# Side-chain changes in a minibinder directed at NusG

The chosen site on the bacterial transcription termination/antitermination protein NusG posed a mixed chemical problem. Aromatic and aliphatic side chains lay among polar loops and charged residues, so a binder had to cover nonpolar surface while compensating the polar groups it shielded from water.

Target sequence: MKRWYIVTTYSGYENSVKQDLERRRESMNMTDLIYQVLVPEEIKEVVDKKGKKKEKVEKLFPGYVFVEMEVEDEMDEDAWFMVRNTPKVTGFLGSSGGGTKPVAVPKDEMDAILEKLGMIQKPVFDIYVGDKIEVAEGSFKGTIGEVSAVNQEKEVVTILIEIFGRMTPMEFPFNQVKKL

Starting 94-residue helical minibinder: MDRSDRDEIRELAELIIERNADEEELFELAEERGVRNVYVIMALDRLLEYVRARRDDEDFREEVMERMRLIARNGDDEDQEELRVVLDILREYR

Co-folded model of the target and the binder:
């Protein structure tokens, strides 16, 4: 499975480390072990001393390079060694000494970073008030109701369900309903 | 985040300052205690760099604090509050 790790370096060397990792990945035939190498950056509009607007590239995490790697149970030793011995690399975050297992970036934290960079997008929930939906999971599976409210922040939809002759609003997570 | 998570972060940061903790032991302990927030891990890494490099150097201390603040701006409110625990300990350390 693919996991993200953070490689530490000296501030200012992030892009050269990225380039070296990408080159070594190719020259050492590790394209099935090392995938993306990312130096998170954003472009900011700044105003110089003369009041002129210009763009400045700012690194989000100075001194850190993100590396996506193939890992089954543990990191491949040759891939680990190649990364660790790349010039200006000081180690893996949380395990620079070697011999200990590097700490993977939790998926939800990495997804938030990738989303901020525009590399992934949040799923679009395309259900609106008035739509007919079916509950796809849980105790009410197969029940059909009309959407009365959608809460995008909490990712829940409210539908009207008939219970004992009364229309009763009930909330369901987006992932437990489907549009008819 | 509840108080127990902040207490764990505080204990890890104090371990760095008081004992010159071994990096591998520190981050193994962080994982065992469930401290996995990448912003906190980066802040602890910066704190360790400060303590190991030159803890009497006020200019370097300020540089490390600024790097922590820069990292914090990229996190959500909870990430920033957790990282602030590490930053506060560095501010108190003389």
């Amino acid at each position: 499975m693919k996991r993200w790790y953070i490689v530490t370096t000296y501030s200012g060397y992030e892009n050269s480390v990225k380039q070296d990792l990408e080159r070594r990945r190719e020259s050492m035939n590790m394209t099935d072990l090392i995938y993306q190498v990312l130096v998170p950056e954003e472009i900011k509009e700044v105003v110089d001393k003369k009041g002129k607007k210009k763009e400045k590239v700012e690194k989000l995490f100075p001194g850190y390079v993100f590396v996506e790697m193939e890992v089954e149970d543990e990191m491949d030793e040759d891939a680990w060694f190649m990364v660790r011995n790349t010039p200006k690399v000081t180690g893996f975050l949380g395990s620079s000494g070697g011999g200990t297992k590097p700490v993977a970036v939790p998926k939800d934290e990495m997804d938030a970073i990738l989303e901020k960079l525009g590399m992934i997008q949040k799923p679009v929930f395309d259900i609106y008030v008035g739509d007919k939906i079916e509950v796809a999971e849980g105790s009410f599976k197969g029940t059909i109701g009309e959407v009365s409210a959608v809460n995008q922040e909490k990712e829940v939809v409210t539908i009207l369900i008939e219970i004992f002759g009364r229309m009763t609003p009930m909330e369901f997570p987006f992932n437990q309903v489907k549009k008819l | 985040m509840d108080r127990s998570d902040r207490d764990e972060i505080r204990e890890l940061a104090e371990l760095i300052i008081e004992r010159n903790a071994d990096e591998e032991e520190l981050f193994e302990l962080a994982e065992e205690r469930g401290v996995r927030n990448v912003y906190v891990i980066m802040a602890l890494d910066r704190l360790l760099e400060y303590v190991r490099a030159r803890r009497d150097d006020e200019d370097f201390r300020e540089e490390v604090m600024e790097r922590m603040r820069l990292i914090a701006r990229n996190g959500d409110d909870e990430d920033q509050e957790e990282l602030r625990v590490v930053l506060d300990i560095l501010r108190e350390y003389r």

All structures and binding outcomes described here were predicted, not measured. Each design was made from, and compared with, the best sequence up to that point, termed the parent sequence. Changes always refer to the binder.

## 1. Y39F and F60R

The binder bearing Y39F and F60R was predicted to outperform the starting sequence. In helix 3, Phe39 kept the tyrosine's packing against target Phe61 and added target Ile113, suggesting that this nonpolar patch suited a ring without a hydroxyl. Binder position 60 made no persistent contact either way, and binder Glu23 lost target Ser96. Both changes were carried forward.

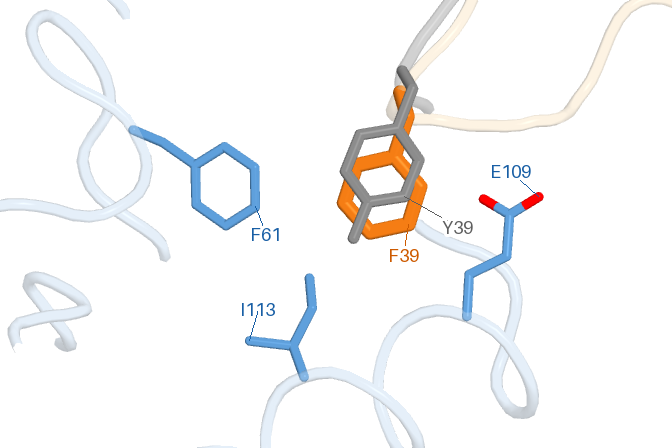
Y39F near target Phe61, Glu109 and Ile113, with the old side chain in gray, the new one in orange and target residues in blue. Throughout, dashed lines are the polar contacts of just the one model drawn; a bond that most other predictions lack is treated as absent in the text.

## 2. E24D and F39Q

The E24D and F39Q substitutions greatly reduced predicted affinity, and no reliable complex was obtained. In the parent sequence, which was kept, Glu24 of helix 2 only grazed target Ser96, while Phe39 lay against target Phe61 and Ile113. A polar amide was probably a poor substitute for that ring.

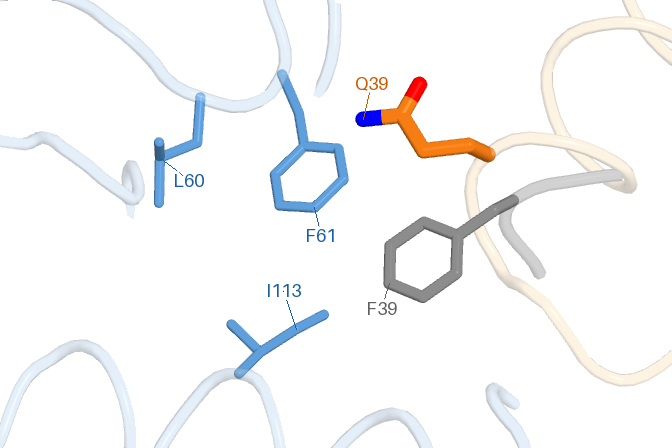
F39Q beside target Leu60, Phe61 and Ile113.

## 3. M42V and R67D

For the M42V/R67D variant, computed affinity rose sharply. Val42 in helix 3 retained target Phe61 and Tyr64 but gave up methionine's contact with target Ile6. Asp67 in helix 4 preserved arginine's packing against target Pro62 and added a hydrogen bond to target Ser11.

The binder also shifted: its Glu23 and Phe27 gained target Gly94 and Leu93, respectively, while its Val38 left target Ile6 and Val105, and its Phe39 left target Ile113. The compact valine and new hydrogen bond may together have allowed a better fit. This design became the parent sequence.

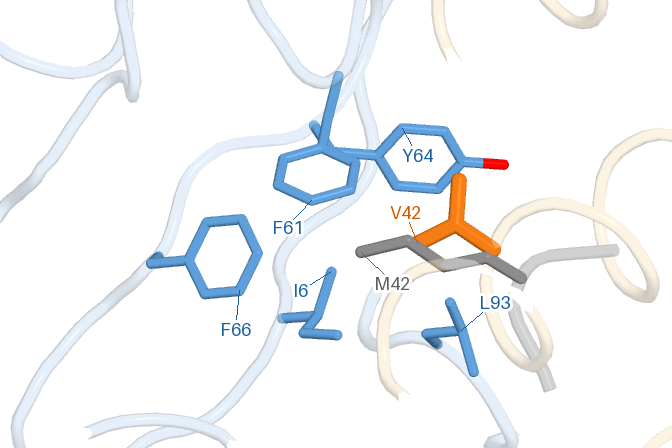
M42V among target Ile6, Phe61, Tyr64, Phe66 and Leu93.

## 4. D45N and L70M

Introducing D45N and L70M made modelled binding much weaker. In helix 3, Asn45 still hydrogen-bonded to target Tyr64 and touched target Leu93, but lost aspartate's packing against the tyrosine. In helix 4, Met70 added target Lys59 to leucine's contacts with target Glu58 and Pro62. Binder Arg46 moved its hydrogen bond from target Tyr64 to the Pro62 backbone, and binder Ile41 lost target Leu93, suggesting a disturbed interface center. Neither change was kept.

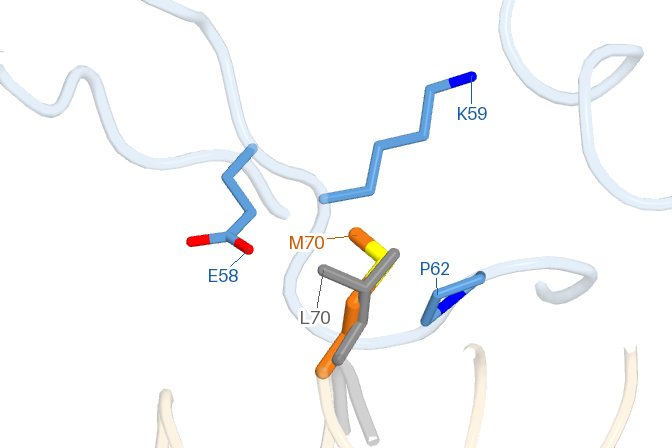
L70M with target Glu58, Lys59 and Pro62.

## 5. E23R and V42F

The binder bearing E23R and V42F fell far below the parent sequence in the predictions and could not be placed with confidence. Glu23 in helix 2 had hydrogen-bonded to the backbone of target Gly94, and Val42 had rested against target Phe61 and Tyr64. Charge reversal, crowding by the larger ring, or both could have been responsible.

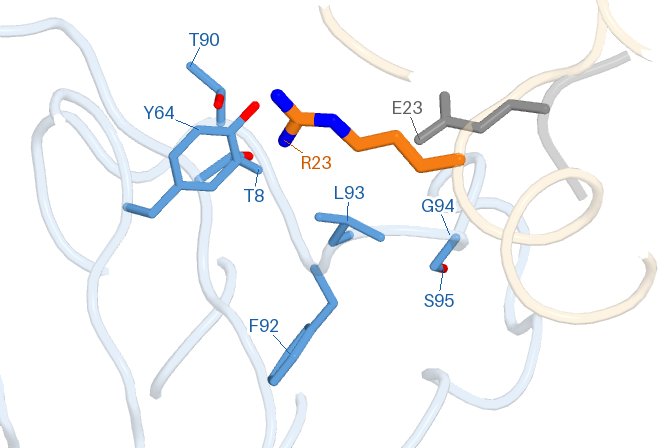
E23R, superposed on the earlier design's pose, near target Phe92, Leu93, Gly94 and Ser95.

## 6. N37E and D45Y

The N37E and D45Y changes strongly lowered expected affinity, leaving the binding mode uncertain. Binder loop residue Asn37 had brushed target Glu109, where a glutamate might be repelled. Tyrosine at position 45 replaced a small carboxylate that had hydrogen-bonded to target Tyr64, and may have been too bulky.

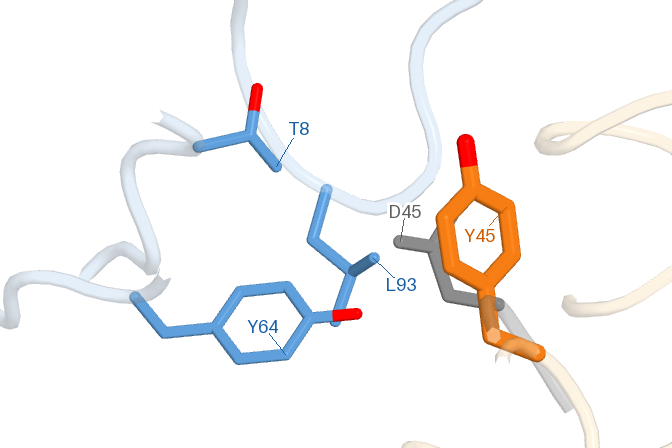
D45Y with target Thr8, Tyr64 and Leu93.

## 7. R36Y and R46V

For the R36Y/R46V variant, predicted affinity fell steeply, and no dependable arrangement emerged. Binder loop residue Arg36 had lain against target Pro106 and formed a salt bridge with target Asp108, while Arg46 in helix 3 had hydrogen-bonded to target Tyr64. Tyrosine lacked the charge for the salt bridge and valine the donor group for the hydrogen bond, but their effects were not separated.

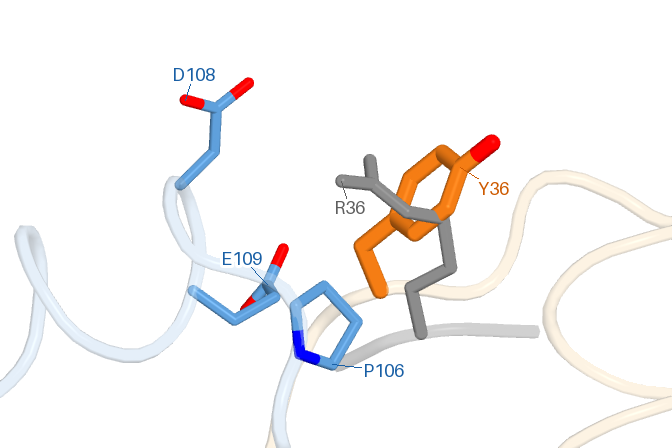
R36Y near target Pro106, Asp108 and Glu109.

## 8. R36H and V42L

With R36H and V42L, the design was computed to bind far worse, and its placement was unresolved. Histidine, shorter and mostly neutral, was unlikely to maintain the salt bridge to target Asp108. Leucine preserved the hydrophobic character of Val42, but its extra length may have fitted poorly against target Phe61 and Tyr64.

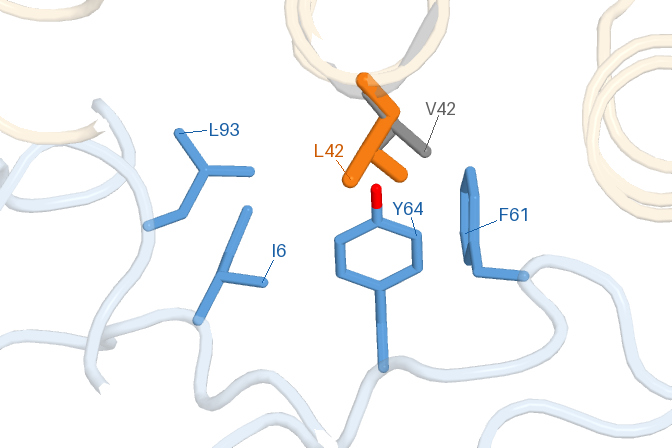
V42L, overlaid on the earlier design's pose, with target Ile6, Phe61, Tyr64 and Leu93.

## 9. E24Y and R36M

The binder bearing E24Y and R36M was predicted to underperform the parent sequence by a wide margin. Tyr24 lay along target Gly94, Ser95 and Ser96 without glutamate's hydrogen bonds to target Ser96 and Thr100. Met36 kept target Pro106 but lost the salt bridge. Binder Glu23 and Ile41 also parted from target Gly94 and Leu93, respectively. Nonpolar contact apparently did not compensate for the lost polar interactions.

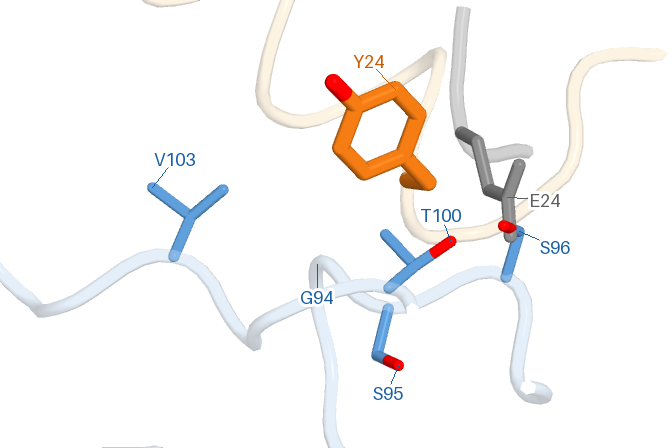
E24Y beside target Gly94, Ser95, Ser96 and Thr100.

## 10. F27Y and D67E

The F27Y and D67E substitutions were roughly neutral for modelled affinity. Tyr27 in helix 2 kept target Leu93 and Gly94 and additionally reached Val103. The longer Glu67 only skimmed target Ser11, losing that hydrogen bond and the packing against target Pro62, while binder Asn74 gained a hydrogen bond to the target Leu60 backbone. Gains and losses may have cancelled, and design 3 remained the parent sequence.

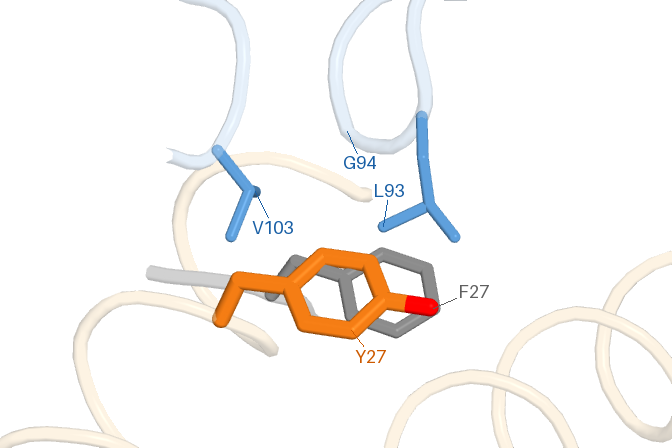
F27Y with target Leu93, Gly94 and Val103.

## 11. D45N and D67P

For the D45N/D67P variant, expected affinity dropped greatly, with no trustworthy model of the complex. The two aspartates had hydrogen-bonded to target Tyr64 and Ser11, respectively. Both charges were removed, and proline may also have distorted helix 4.

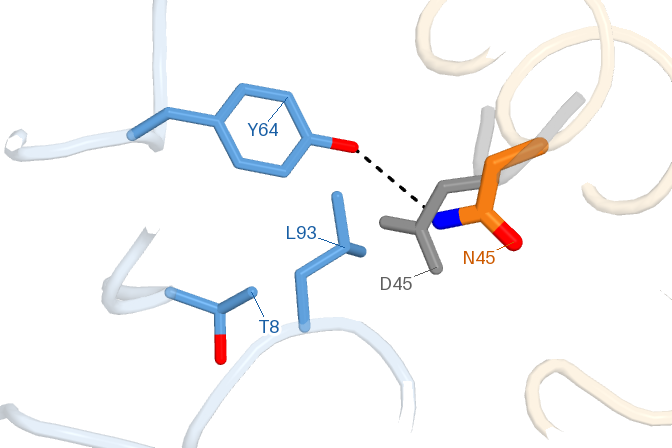
D45N near target Thr8, Tyr64 and Leu93.

## 12. R36Y and F39N

Combining R36Y and F39N made predicted binding much poorer and left the binder's position in doubt. The changes removed both the cation paired with target Asp108 and the ring resting against target Phe61. Either loss could have loosened the binder around the start of helix 3.

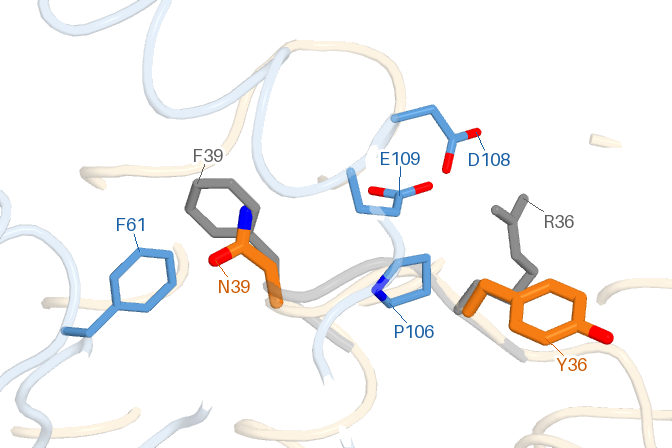
F39N and R36Y, superposed on the earlier design's pose, with target Phe61, Pro106, Asp108 and Glu109.

## 13. F39M and D67N

The binder bearing F39M and D67N trailed far behind the parent sequence in the calculations, without a well-defined complex. Flexible methionine may not have reproduced aromatic packing against target Phe61, and neutral asparagine may have been a weaker hydrogen-bond acceptor for target Ser11.

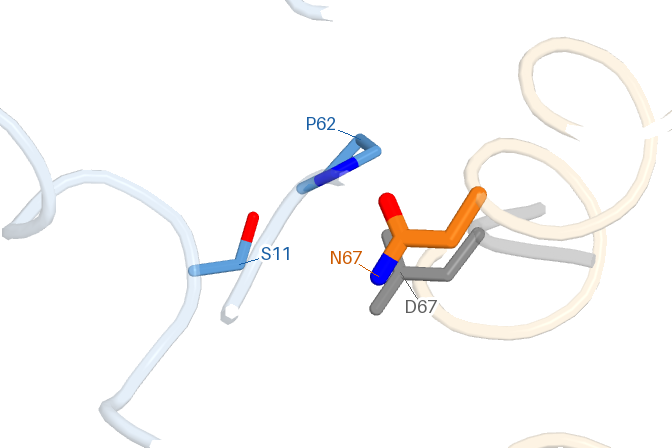
D67N beside target Ser11 and Pro62.

## 14. R36K and I71M

The R36K and I71M changes greatly reduced computed affinity. Despite keeping the charge, Lys36 left target Pro106 and Asp108 and touched target Glu109, which binder Val38 also engaged. Met71 in helix 4 contacted target Pro62 instead of Phe61. Binder Ile41 lost target Leu93, and target Tyr64 lost packing from binder Asp45 and its hydrogen bond with binder Arg46, so the disturbance seemingly spread to the center.

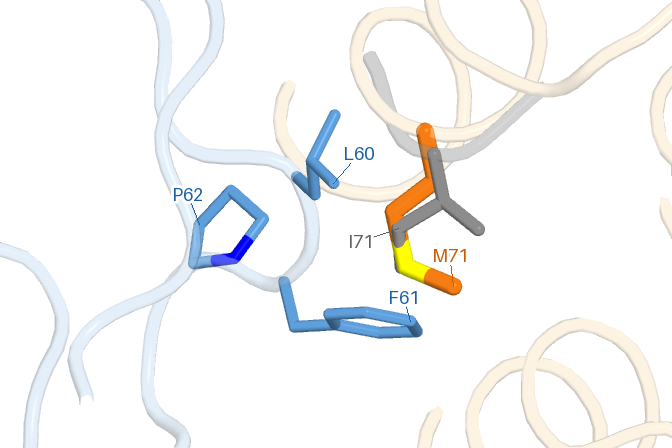
I71M with target Leu60, Phe61 and Pro62.

## 15. E63Q and L70T

For the E63Q/L70T variant, predicted affinity rose. In helix 4, Gln63 lightly touched target Ser11, whereas glutamate had made no persistent contact. Thr70 retained leucine's contacts with target Glu58 and Pro62, and binder Asn74 lost a hydrogen bond to the target Lys59 backbone. These contacts did not explain the gain. Both changes entered the parent sequence.

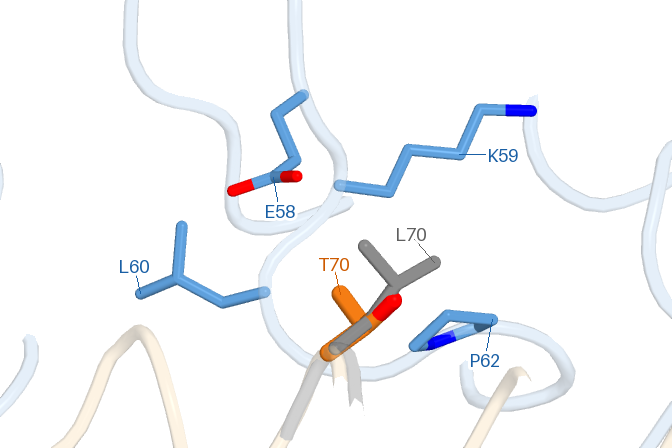
L70T near target Glu58, Lys59, Leu60 and Pro62.

## 16. R52A and N74H

With R52A and N74H, the design was modelled to bind about as well as the parent sequence. Position 52 in helix 3 made no lasting contact either way. His74 in helix 4 exchanged a hydrogen bond to target Lys44 for one to target Glu42, keeping target Glu58, Leu60 and Lys116. Binder Arg73 came near the like-charged target Lys44, possibly offsetting the ring's added packing. Neither change was adopted.

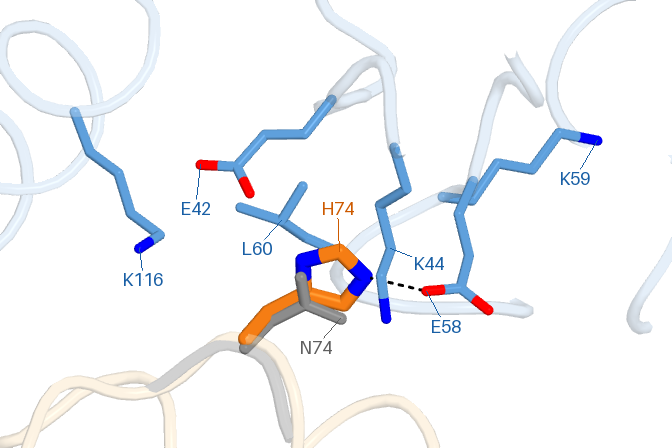
N74H among target Glu42, Lys44, Glu58, Leu60 and Lys116.

## 17. D45S and R54A

The binder bearing D45S and R54A was predicted to perform far worse than the parent sequence. Ser45 scarcely reached target Tyr64 and Leu93 and lacked aspartate's hydrogen bond. Despite new contacts elsewhere, binder Ile41 lost target Leu93, and binder Glu24 its hydrogen bond to target Thr100. Loop position 54 had no stable target contact before or after, making the shortened residue 45 the likelier, though unproven, cause.

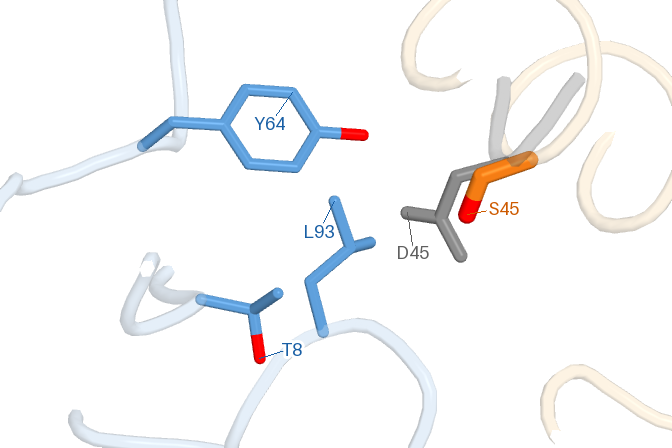
D45S with target Thr8, Tyr64 and Leu93.

## 18. R46M and I71T

The R46M and I71T substitutions left expected affinity essentially level. Met46 stayed against target Tyr64 without arginine's hydrogen bond, while Thr71 kept target Phe61 and gained a hydrogen bond to the target Leu60 backbone. The arginine's bond thus appeared dispensable or compensated. The parent sequence was retained.

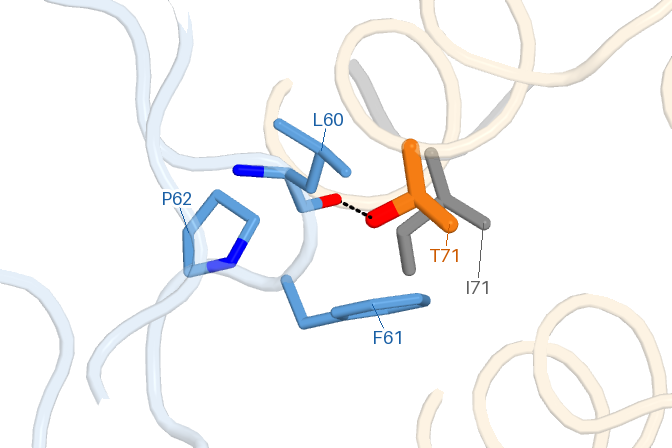
I71T beside target Leu60, Phe61 and Pro62.

## Final design and preferences of the site

Design 15 was the best overall and was predicted to bind far better than the starting sequence. It carried Y39F, M42V, F60R, E63Q, R67D and L70T.

Final sequence: MDRSDRDEIRELAELIIERNADEEELFELAEERGVRNVFVIVALDRLLEYVRARRDDEDRREQVMEDMRTIARNGDDEDQEELRVVLDILREYR

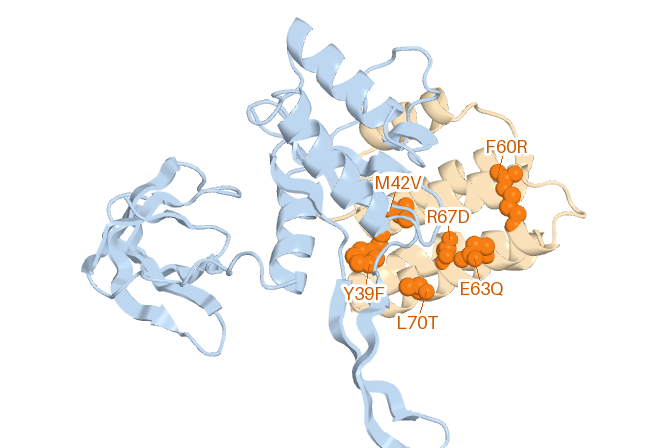
The final complex, with the target in pale blue, the binder in pale orange and side chains differing from the start as orange spheres.

Because changes came in pairs, preferences at single positions remained inferences. The predictions favored a nonpolar center, with binder Val38, aromatic Phe39, compact Val42 and Ile71 around target Phe61, and binder Phe27 and Ile41 against target Leu93. They also favored polar partners of suitable reach: binder Asp45 for target Tyr64, Arg36 for target Asp108, Glu23 and Glu24 for the target loop from Gly94 to Thr100, and an acidic residue at position 67 near target Ser11. Threonine at position 70 appeared to suit the edge formed by target Glu58 and Pro62.

Binder Tyr27, Met46, Glu67, Thr71 and His74 were tolerated in the pairs tested. The predictions disfavored designs that replaced Arg36 or Asp45, even conservatively, removed the ring at position 39, put leucine or phenylalanine at position 42, or gave up the carboxylate at position 23, 24 or 67.